Side-Chain Chemistry at the Surface of an Outer-Membrane Lipoprotein Carrier Protein

One phenylalanine near the tail of the target's chain stands out: a large aromatic side chain that one face of the binder gathers around. The target is the outer-membrane lipoprotein carrier protein from Nitrospinota, a member of the family that ferries lipoproteins across the periplasm. The binder is a small helical protein of 87 residues.

Target sequence: MTKRKRCLLSFAISVFISATINTNALALNPDETIIAVQKRYDATTSLKARFIQKSYLKVMGQSQVAEGSVLIKKPGRMKWNYSAPDPQLLISDEDFLWLYLPDDKQATRMKIESVYSSNTPALFLAGKGKLTRSFNVGQVLEQETTYKITLFPKEEEQNIDHLVLFADKKNFQILGSSVYDKLGNHTEMRFTDIKVNPTLNDNLFLFKAPAGVEIIDFSEQQ
Starting binder sequence: MRLRRRLEGLDPSEQEEAIQEYVAEMVEELKETGDPEEFAEEQNRFLRELAEINREEGGRLVGFIFFFLLVIIVQFLRAFERALRRR

A model of the two together, with the target as the first chain:
């Protein structure tokens, strides 16, 4: 039983899109729409944006909102800086994915290589993901300013039911996403102030835990 | 070590669901005490225990995508802690 593609895929897809497609296109069929989104993704090497996140966990019976800024640089570099209501930093370098909780003086980490052994999420983070290879395109609905694109995993993902992308009708930039899992949870992302292909120094993606921070290692080594 | 016992014998998808139920039960129990310091301590214990179990299972319990779910779980836990502090 092989496995695994989850919420990170929506993060990666949602942020990795560029401005190479002419904005005058009429409404497209579902396959043409996802191809245009893919072209936008392929032309994007870096991204900067602000985000608002709304998450619902069924076991909690309520939603939470968080917001912040995000940086992406292919391959494999992401930095999600949550600023409100609480500070959190989700950051990947070449070796680890870190979750830094400054208010708790704690950082958790896991080796990226150990997670990517099956390579599907790694392809999207590395900038080589193919939407039609990983998903079947369901419904594409035209809205006022966006296409609402429903995607279903091709391989049985144990916990993901479907993914929704909101793509700008003019340039196919992903402006938002929602991930629905099989446990009744969902997480919605909306992006604003999007800058495509900015110059980002690699040092922006390095994390060094401050003095006094406890490191909790999820990786199988020592 | 209640988390460890909860997860014994479950496959990975069952373990993910059980972890979320465990967190919800933790919130409900700590709501009765009303102590945000105790809540913060239990959050840290949960993360340490989960990491320990994940290492023992060769990293199969918490994959890359589930690690992002932990981001969301922590956000809910902190929202509850803030609600307690406002009392």

That phenylalanine is the target's F218. In the starting design, L50, A51, N54 and R55 on the binder's helix 3, V62 in the loop, and F67 and L70 on helix 4 all touch it. Helix 4 also runs over a greasy patch of the target that includes L90, L97, L99 and M110, and its far end meets the acidic D86, D103 and D104. Helix 2 lies along V59, M60, N159, L183 and N185. Everything here, structures and effects alike, is computed from predicted models of the interface; nothing is measured.

Would you kindly say whether the F64L, V71I, R82V variant, with all three replacements on helix 4, is a predicted gain or loss for binding? Seemingly a loss. F64 rests on the target's L97, V115 and L125, and L64 holds none of them. I71 keeps L90 but gives up Y82 and L99. R82 pairs with D86, and uncharged V82 cannot, which probably hurts. The whole pose also shifts, so the blame can't be divided. The starting design remains the current lead.

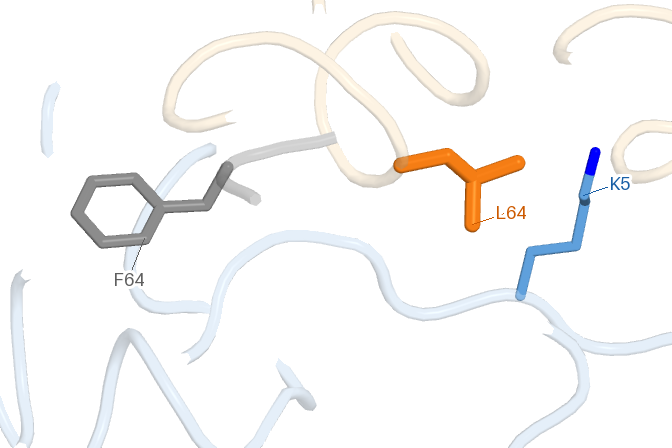
Close-up of F64L, with the old side chain in gray, the new one in orange and the target's K5 in blue. Throughout, dashed lines are the polar contacts of just the one model drawn; some don't hold up in repeat predictions, and the text doesn't count them.

Does E16D on helix 2, together with N54V on helix 3, strengthen the predicted binding? No, binding is expected to get weaker. E16 hydrogen-bonds to the target's N159, and the shorter D16 loses that contact. V54 still leans on F218 but no longer hydrogen-bonds to its backbone, presumably because valine's side chain has no polar group. The lead is unchanged.

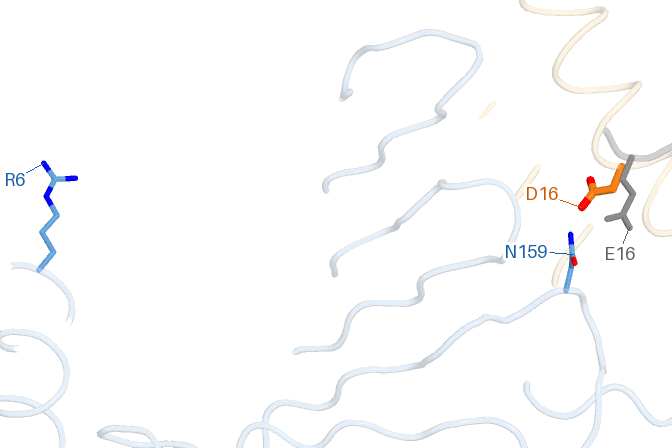
Close-up of E16D, with the target's R6 and N159.

Suppose the R48G, A51I, F67D variant were built, with two replacements on helix 3 and one on helix 4: would it beat the current lead at binding the target? Probably not; the prediction has it falling far short. G48 has no side chain to keep R48's salt bridge with E214. I51 holds F218 and adds I216. D67 loses the whole greasy patch F67 covers, a likely poor place for a negative charge. The pose moves too, so the shares stay uncertain, and the lead stands.

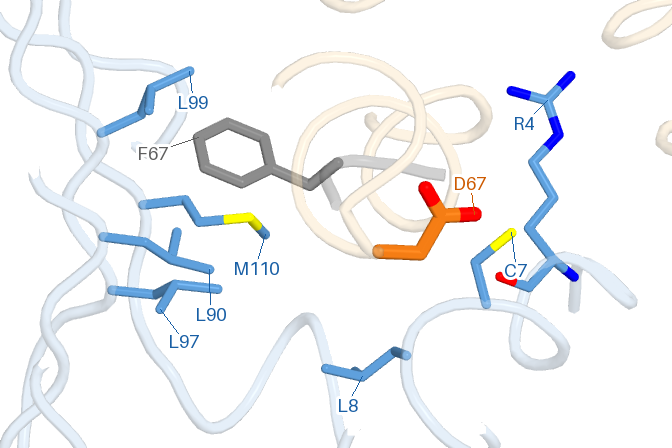
Close-up of F67D, with the target's R4, C7, L8, L90, L97, L99 and M110.

Is the F68Q, I73V, A79R variant, all on helix 4, a stronger binder? No, it is predicted to be a weaker one. Q68 loses F68's contact with the target's L90, and a polar side chain is probably a poor stand-in for an aromatic ring there. Position 73 only grazes L57 before and after. R79 trades contact with Q64 for hydrogen bonds to Q62 and the backbone of S63, which evidently don't rescue the set. The lead is kept.

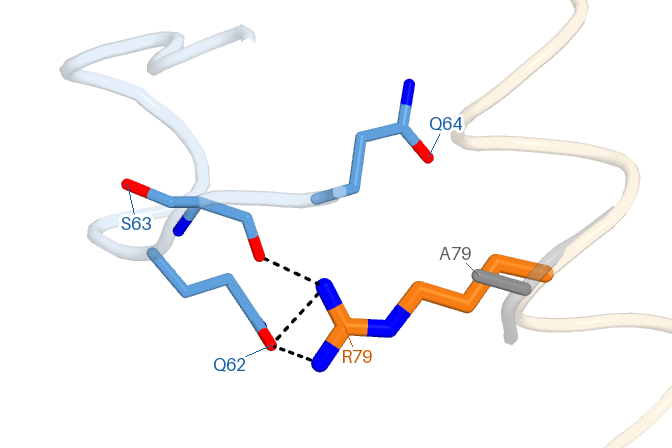
Close-up of A79R, with the target's Q62, S63 and Q64.

Is the N44K, Q75R, F76H variant, with one replacement on helix 3 and two on helix 4, a gain or a loss, in your view? Seemingly neither; the prediction is a wash. N44's hydrogen bond to the target's Q106 gives way to K44 resting on D104. R75 keeps Q88, loses Q53 and gains the backbone of D86. H76 retains much of F76's contact and adds hydrogen bonds to S55, perhaps because histidine is both ringed and polar. None of these is carried forward.

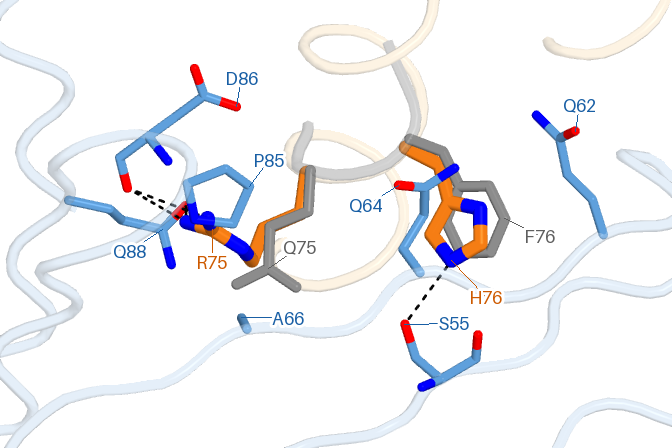
Close-up of F76H and Q75R, with the target's S55, Q62, Q64, A66, P85, D86 and Q88.

Does pairing S13L on helix 2 with L47F on helix 3 strengthen binding to the target? Yes, it is predicted to. S13 makes only glancing contact with the target, while L13 settles against N159, K182 and L183. L47 is similarly marginal, and F47 reaches L99, Q106 and T108. Larger nonpolar side chains plausibly bury more surface here, though the two replacements aren't separated. Both are carried forward in the new current lead.

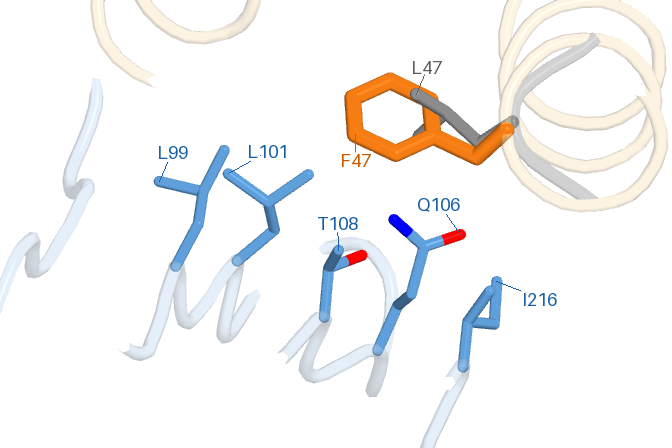
Close-up of L47F, with the target's L99, L101, Q106, T108 and I216.

If the F64M, F67K, V71S variant were made on helix 4, would it outdo the current lead? Probably not; it is modelled as far weaker. M64 keeps most of F64's neighbors, swapping L125 for L97. S71 loses Y82 but gains a side-chain hydrogen bond to Q88. K67 gains one to T108 yet lets go of R109 and F218, and a positive charge is likely unwelcome in that greasy patch. The three changes come together, and none is kept.

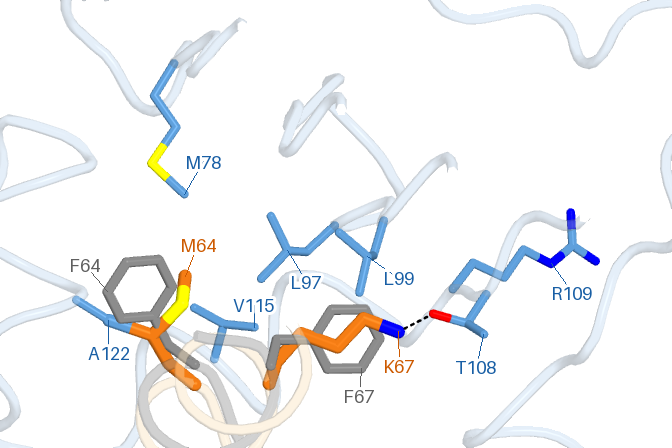
Close-up of F67K and F64M, with the target's M78, L97, L99, T108, R109, V115 and A122.

Is the E16Q, N44R, F64I variant, spread over helices 2, 3 and 4, a stronger binder? Yes, stronger by prediction. Q16 gives up the hydrogen bond to the target's N159, but also a negative charge sitting near D181. R44 gains the most contact: a salt bridge with E214, a hydrogen bond to the backbone of D104, and packing against Q106. I64 keeps F64's neighbors. Arginine's positive charge probably suits this acidic spot, though no replacement is tested alone. All three join the current lead.

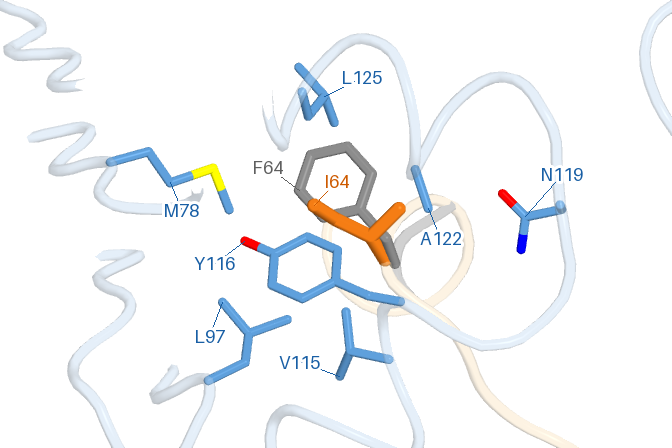
Close-up of F64I, with the target's M78, L97, V115, Y116, N119, A122 and L125.

Would you call the R55E, V62M, I65K variant, which touches helix 3, the loop and helix 4, a gain or a loss? Seemingly a loss, according to the models. E55 drops R55's hydrogen bond to the backbone of D217 and its contact with S219. M62 keeps F218 but not M110. K65 leaves P121 for T120 and N159, and forms a salt bridge with E157, as opposite charges allow. Elsewhere, R44 loses its hold on D104 and Q106. The contacts don't show which replacement matters most. The lead stays put.

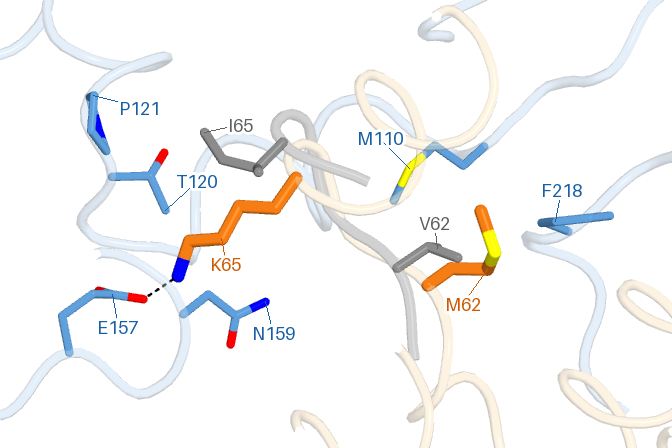
Close-up of I65K and V62M, with the target's M110, T120, P121, E157, N159 and F218.

Does the L13A, R44Q, A51F variant, with one replacement on helix 2 and two on helix 3, bind the target more strongly? No, the predicted binding gets much weaker. A13 is too small to keep L13's contacts with K182 and L183. Q44, lacking a charge, can't form R44's salt bridge with E214, and it holds nothing else. F51 stays on F218 and adds I216. The losses at 13 and 44 probably contribute, but the trio can't be untangled. The lead is unaltered.

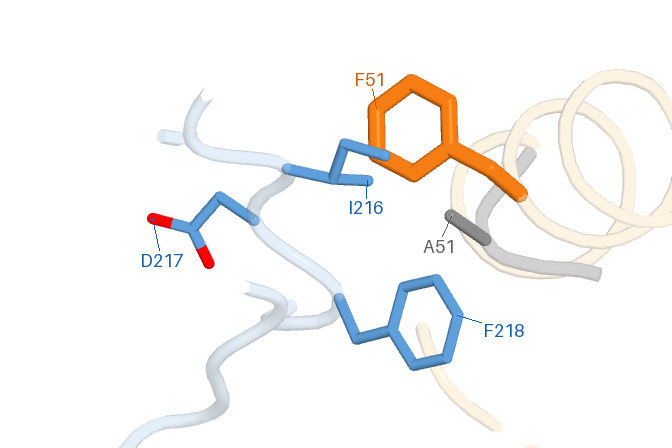
Close-up of A51F, with the target's I216, D217 and F218.

Were the I65K, R78K variant of helix 4 built, would it beat the current lead? Probably not; the two are expected to be even. K65 again exchanges P121 for T120, N159 and a salt bridge with E157. K78 still touches D86, but its salt bridge moves to D104. Keeping a positive charge near these acids likely helps 78 hold its ground. Neither replacement is adopted.

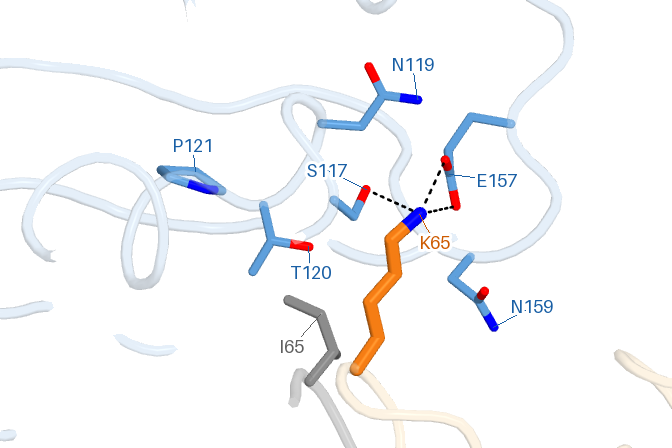
Close-up of I65K, with the target's S117, N119, T120, P121, E157 and N159.

Is the L70F, R78H, R82L variant, also on helix 4, a stronger binder? No, it is a far weaker one by prediction. F70 keeps F218 and gains L99. H78 swaps the salt bridge with D86 for a hydrogen bond to D104. L82 touches nothing steadily, where R82 rests on P85 and pairs with D86; leucine has no charge to offer that acid. The loss of pairing with D86 is a plausible cause, though not an isolated one. The lead holds.

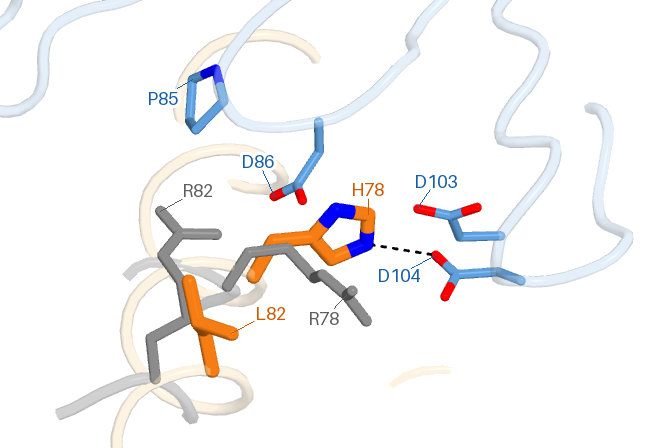
Close-up of R78H and R82L, with the target's P85, D86, D103 and D104.

R2S on helix 1, P12L on helix 2 and V62M in the loop: a gain or a loss for binding? Seemingly neither; the models call it level. Positions 2 and 12 have no steady contact with the target before or after, which fits a flat result. M62 loses F218 and only brushes M110, while F67 picks up F218, perhaps compensating. The lead goes on without them.

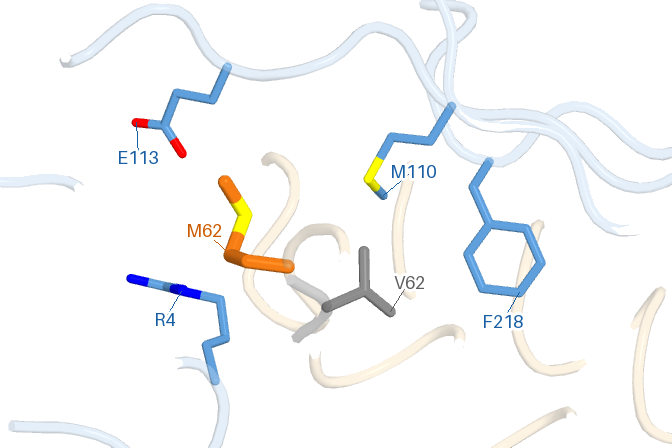
Close-up of V62M, with the target's R4, M110, E113 and F218.

Does R5E on helix 1, alongside Q20A on helix 2, strengthen the binding? No, the prediction is weaker binding. Position 5 makes no steady contact either way. Q20 lies against the target's V59 and hydrogen-bonds to N185; A20, with no polar group on its side chain, loses that bond and barely reaches V59. Position 20 is therefore the likelier source of the loss. The lead remains.

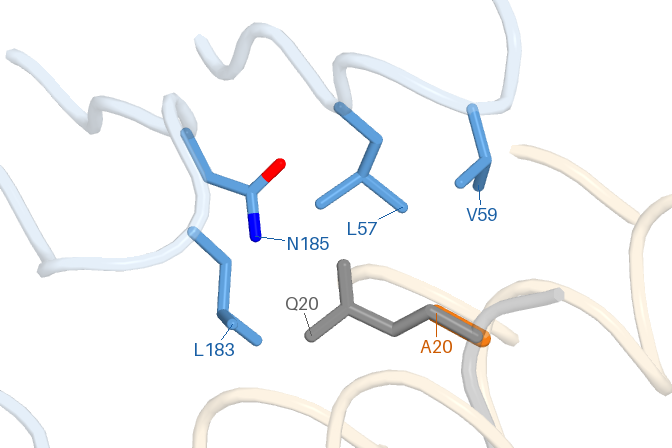
Close-up of Q20A, with the target's L57, V59, L183 and N185.

Assuming P12L on helix 2 and R55E on helix 3 were built together, would they beat the current lead? Probably not; they'd be about even by prediction. L12 gains contact with the target's R6. E55 loses the backbone of D217 and S219, and only skims E220 and Q221. One like charge near another seems unhelpful, so L12 may be offsetting a small cost, but the contacts don't prove it. Neither is carried on.

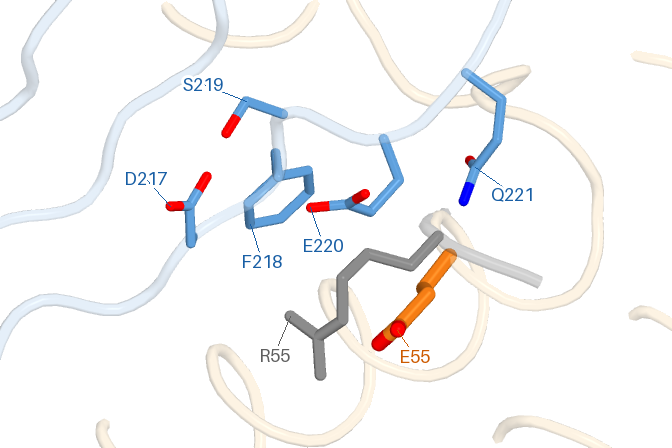
Close-up of R55E, with the target's D217, F218, S219, E220 and Q221.

Is the E17S, F67L, F76R variant, with one replacement on helix 2 and two on helix 4, a stronger binder? No, it's predicted to be weaker. S17 still touches L183. L67 holds L90, L97 and M110 but gives up L99, T108 and R109, as a smaller side chain without a ring might. R76 keeps M60, Q62 and Q64 while losing L57 and S63. Which loss weighs most is unclear, and the lead survives.

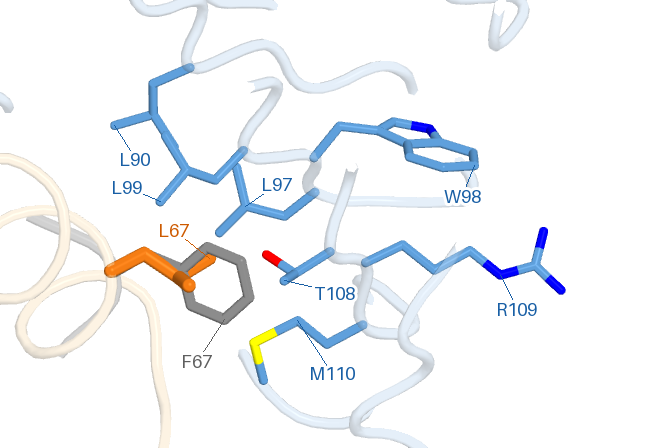
Close-up of F67L, with the target's L90, L97, W98, L99, T108, R109 and M110.

Is the I64V, A79V variant of helix 4 a gain or a loss, would you say? Seemingly a loss, as modelled. V64 keeps V115 and finds L97, but parts with M78, A122 and L125; valine's smaller side chain probably fills the space less well. V79 makes only light contact with Q64, where A79 sits firmly. The lead is retained.

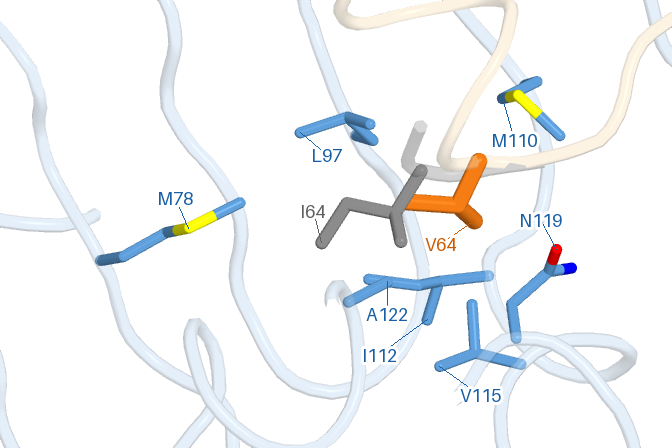
Close-up of I64V, with the target's M78, L97, M110, I112, V115, N119 and A122.

Does the Q43L, A51I, R82K variant, with two replacements on helix 3 and one on helix 4, improve binding to the target? No, it is computed to be much weaker. L43 is nonpolar and loses Q43's hydrogen bond to Q106. K82 keeps the salt bridge with D86 but leaves P85. I51 holds F218 and adds I216 and D217, so its own contacts don't explain the fall. Nothing is adopted.

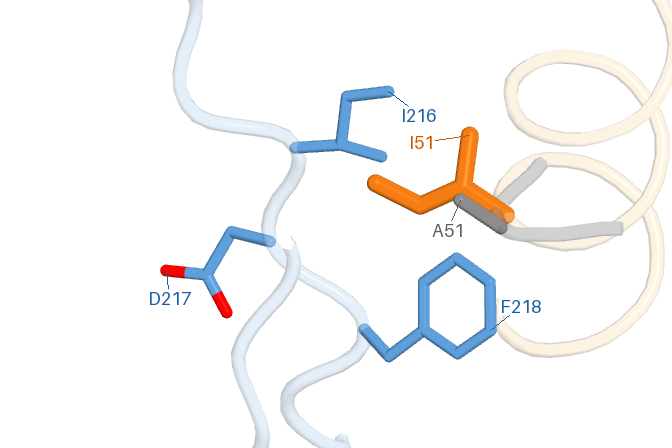
Close-up of A51I, with the target's I216, D217 and F218.

Which design ends up on top? It is the current lead, the start plus S13L, E16Q, N44R, L47F and F64I. It is predicted to bind better than the start, with a confidently modelled interface; whether it truly binds is unknown.

Best design sequence: MRLRRRLEGLDPLEQQEAIQEYVAEMVEELKETGDPEEFAEEQRRFFRELAEINREEGGRLVGIIFFFLLVIIVQFLRAFERALRRR

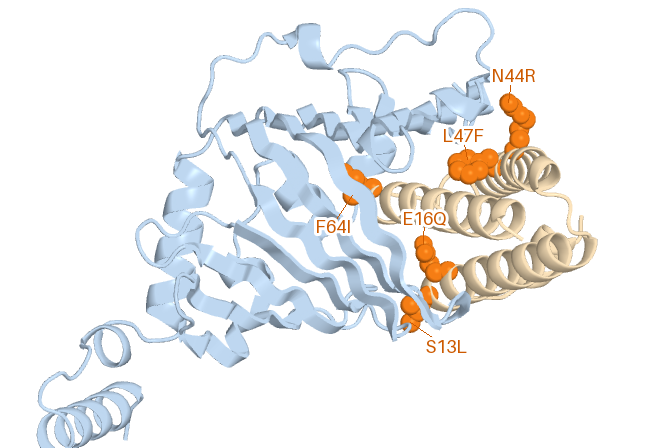
The whole final complex, with the target in pale blue, the binder in pale orange and the side chains that differ from the start as orange spheres.

So what does this target want from a binder? The predictions favor a large aromatic at 67, over the target's L90, L97, L99 and M110: aspartate, lysine and leucine there all belong to losing variants, the charged ones by far. They also favor nonpolar bulk at 13 and 47, and isoleucine at 64, where leucine, methionine and valine appear only in weaker sets.

Around the target's acids, positive charge looks useful. Arginine at 44 can meet E214 and D104, and arginine at 82 can meet D86; valine, leucine and even lysine at 82 all come in losing company. Position 78 seems to accept lysine, while histidine sits in a much weaker set. A polar side chain at 20, able to reach N185, appears worth keeping.

What is best avoided? Enlarging A51 is one candidate: isoleucine and phenylalanine there appear only in much weaker variants, despite extra contacts and always with other changes. Putting charge into the greasy patch is another. Positions 55, 62 and 65 look more forgiving, since their replacements come out level in some company and worse in other. Most replacements arrive in groups, so these are leanings to test one at a time.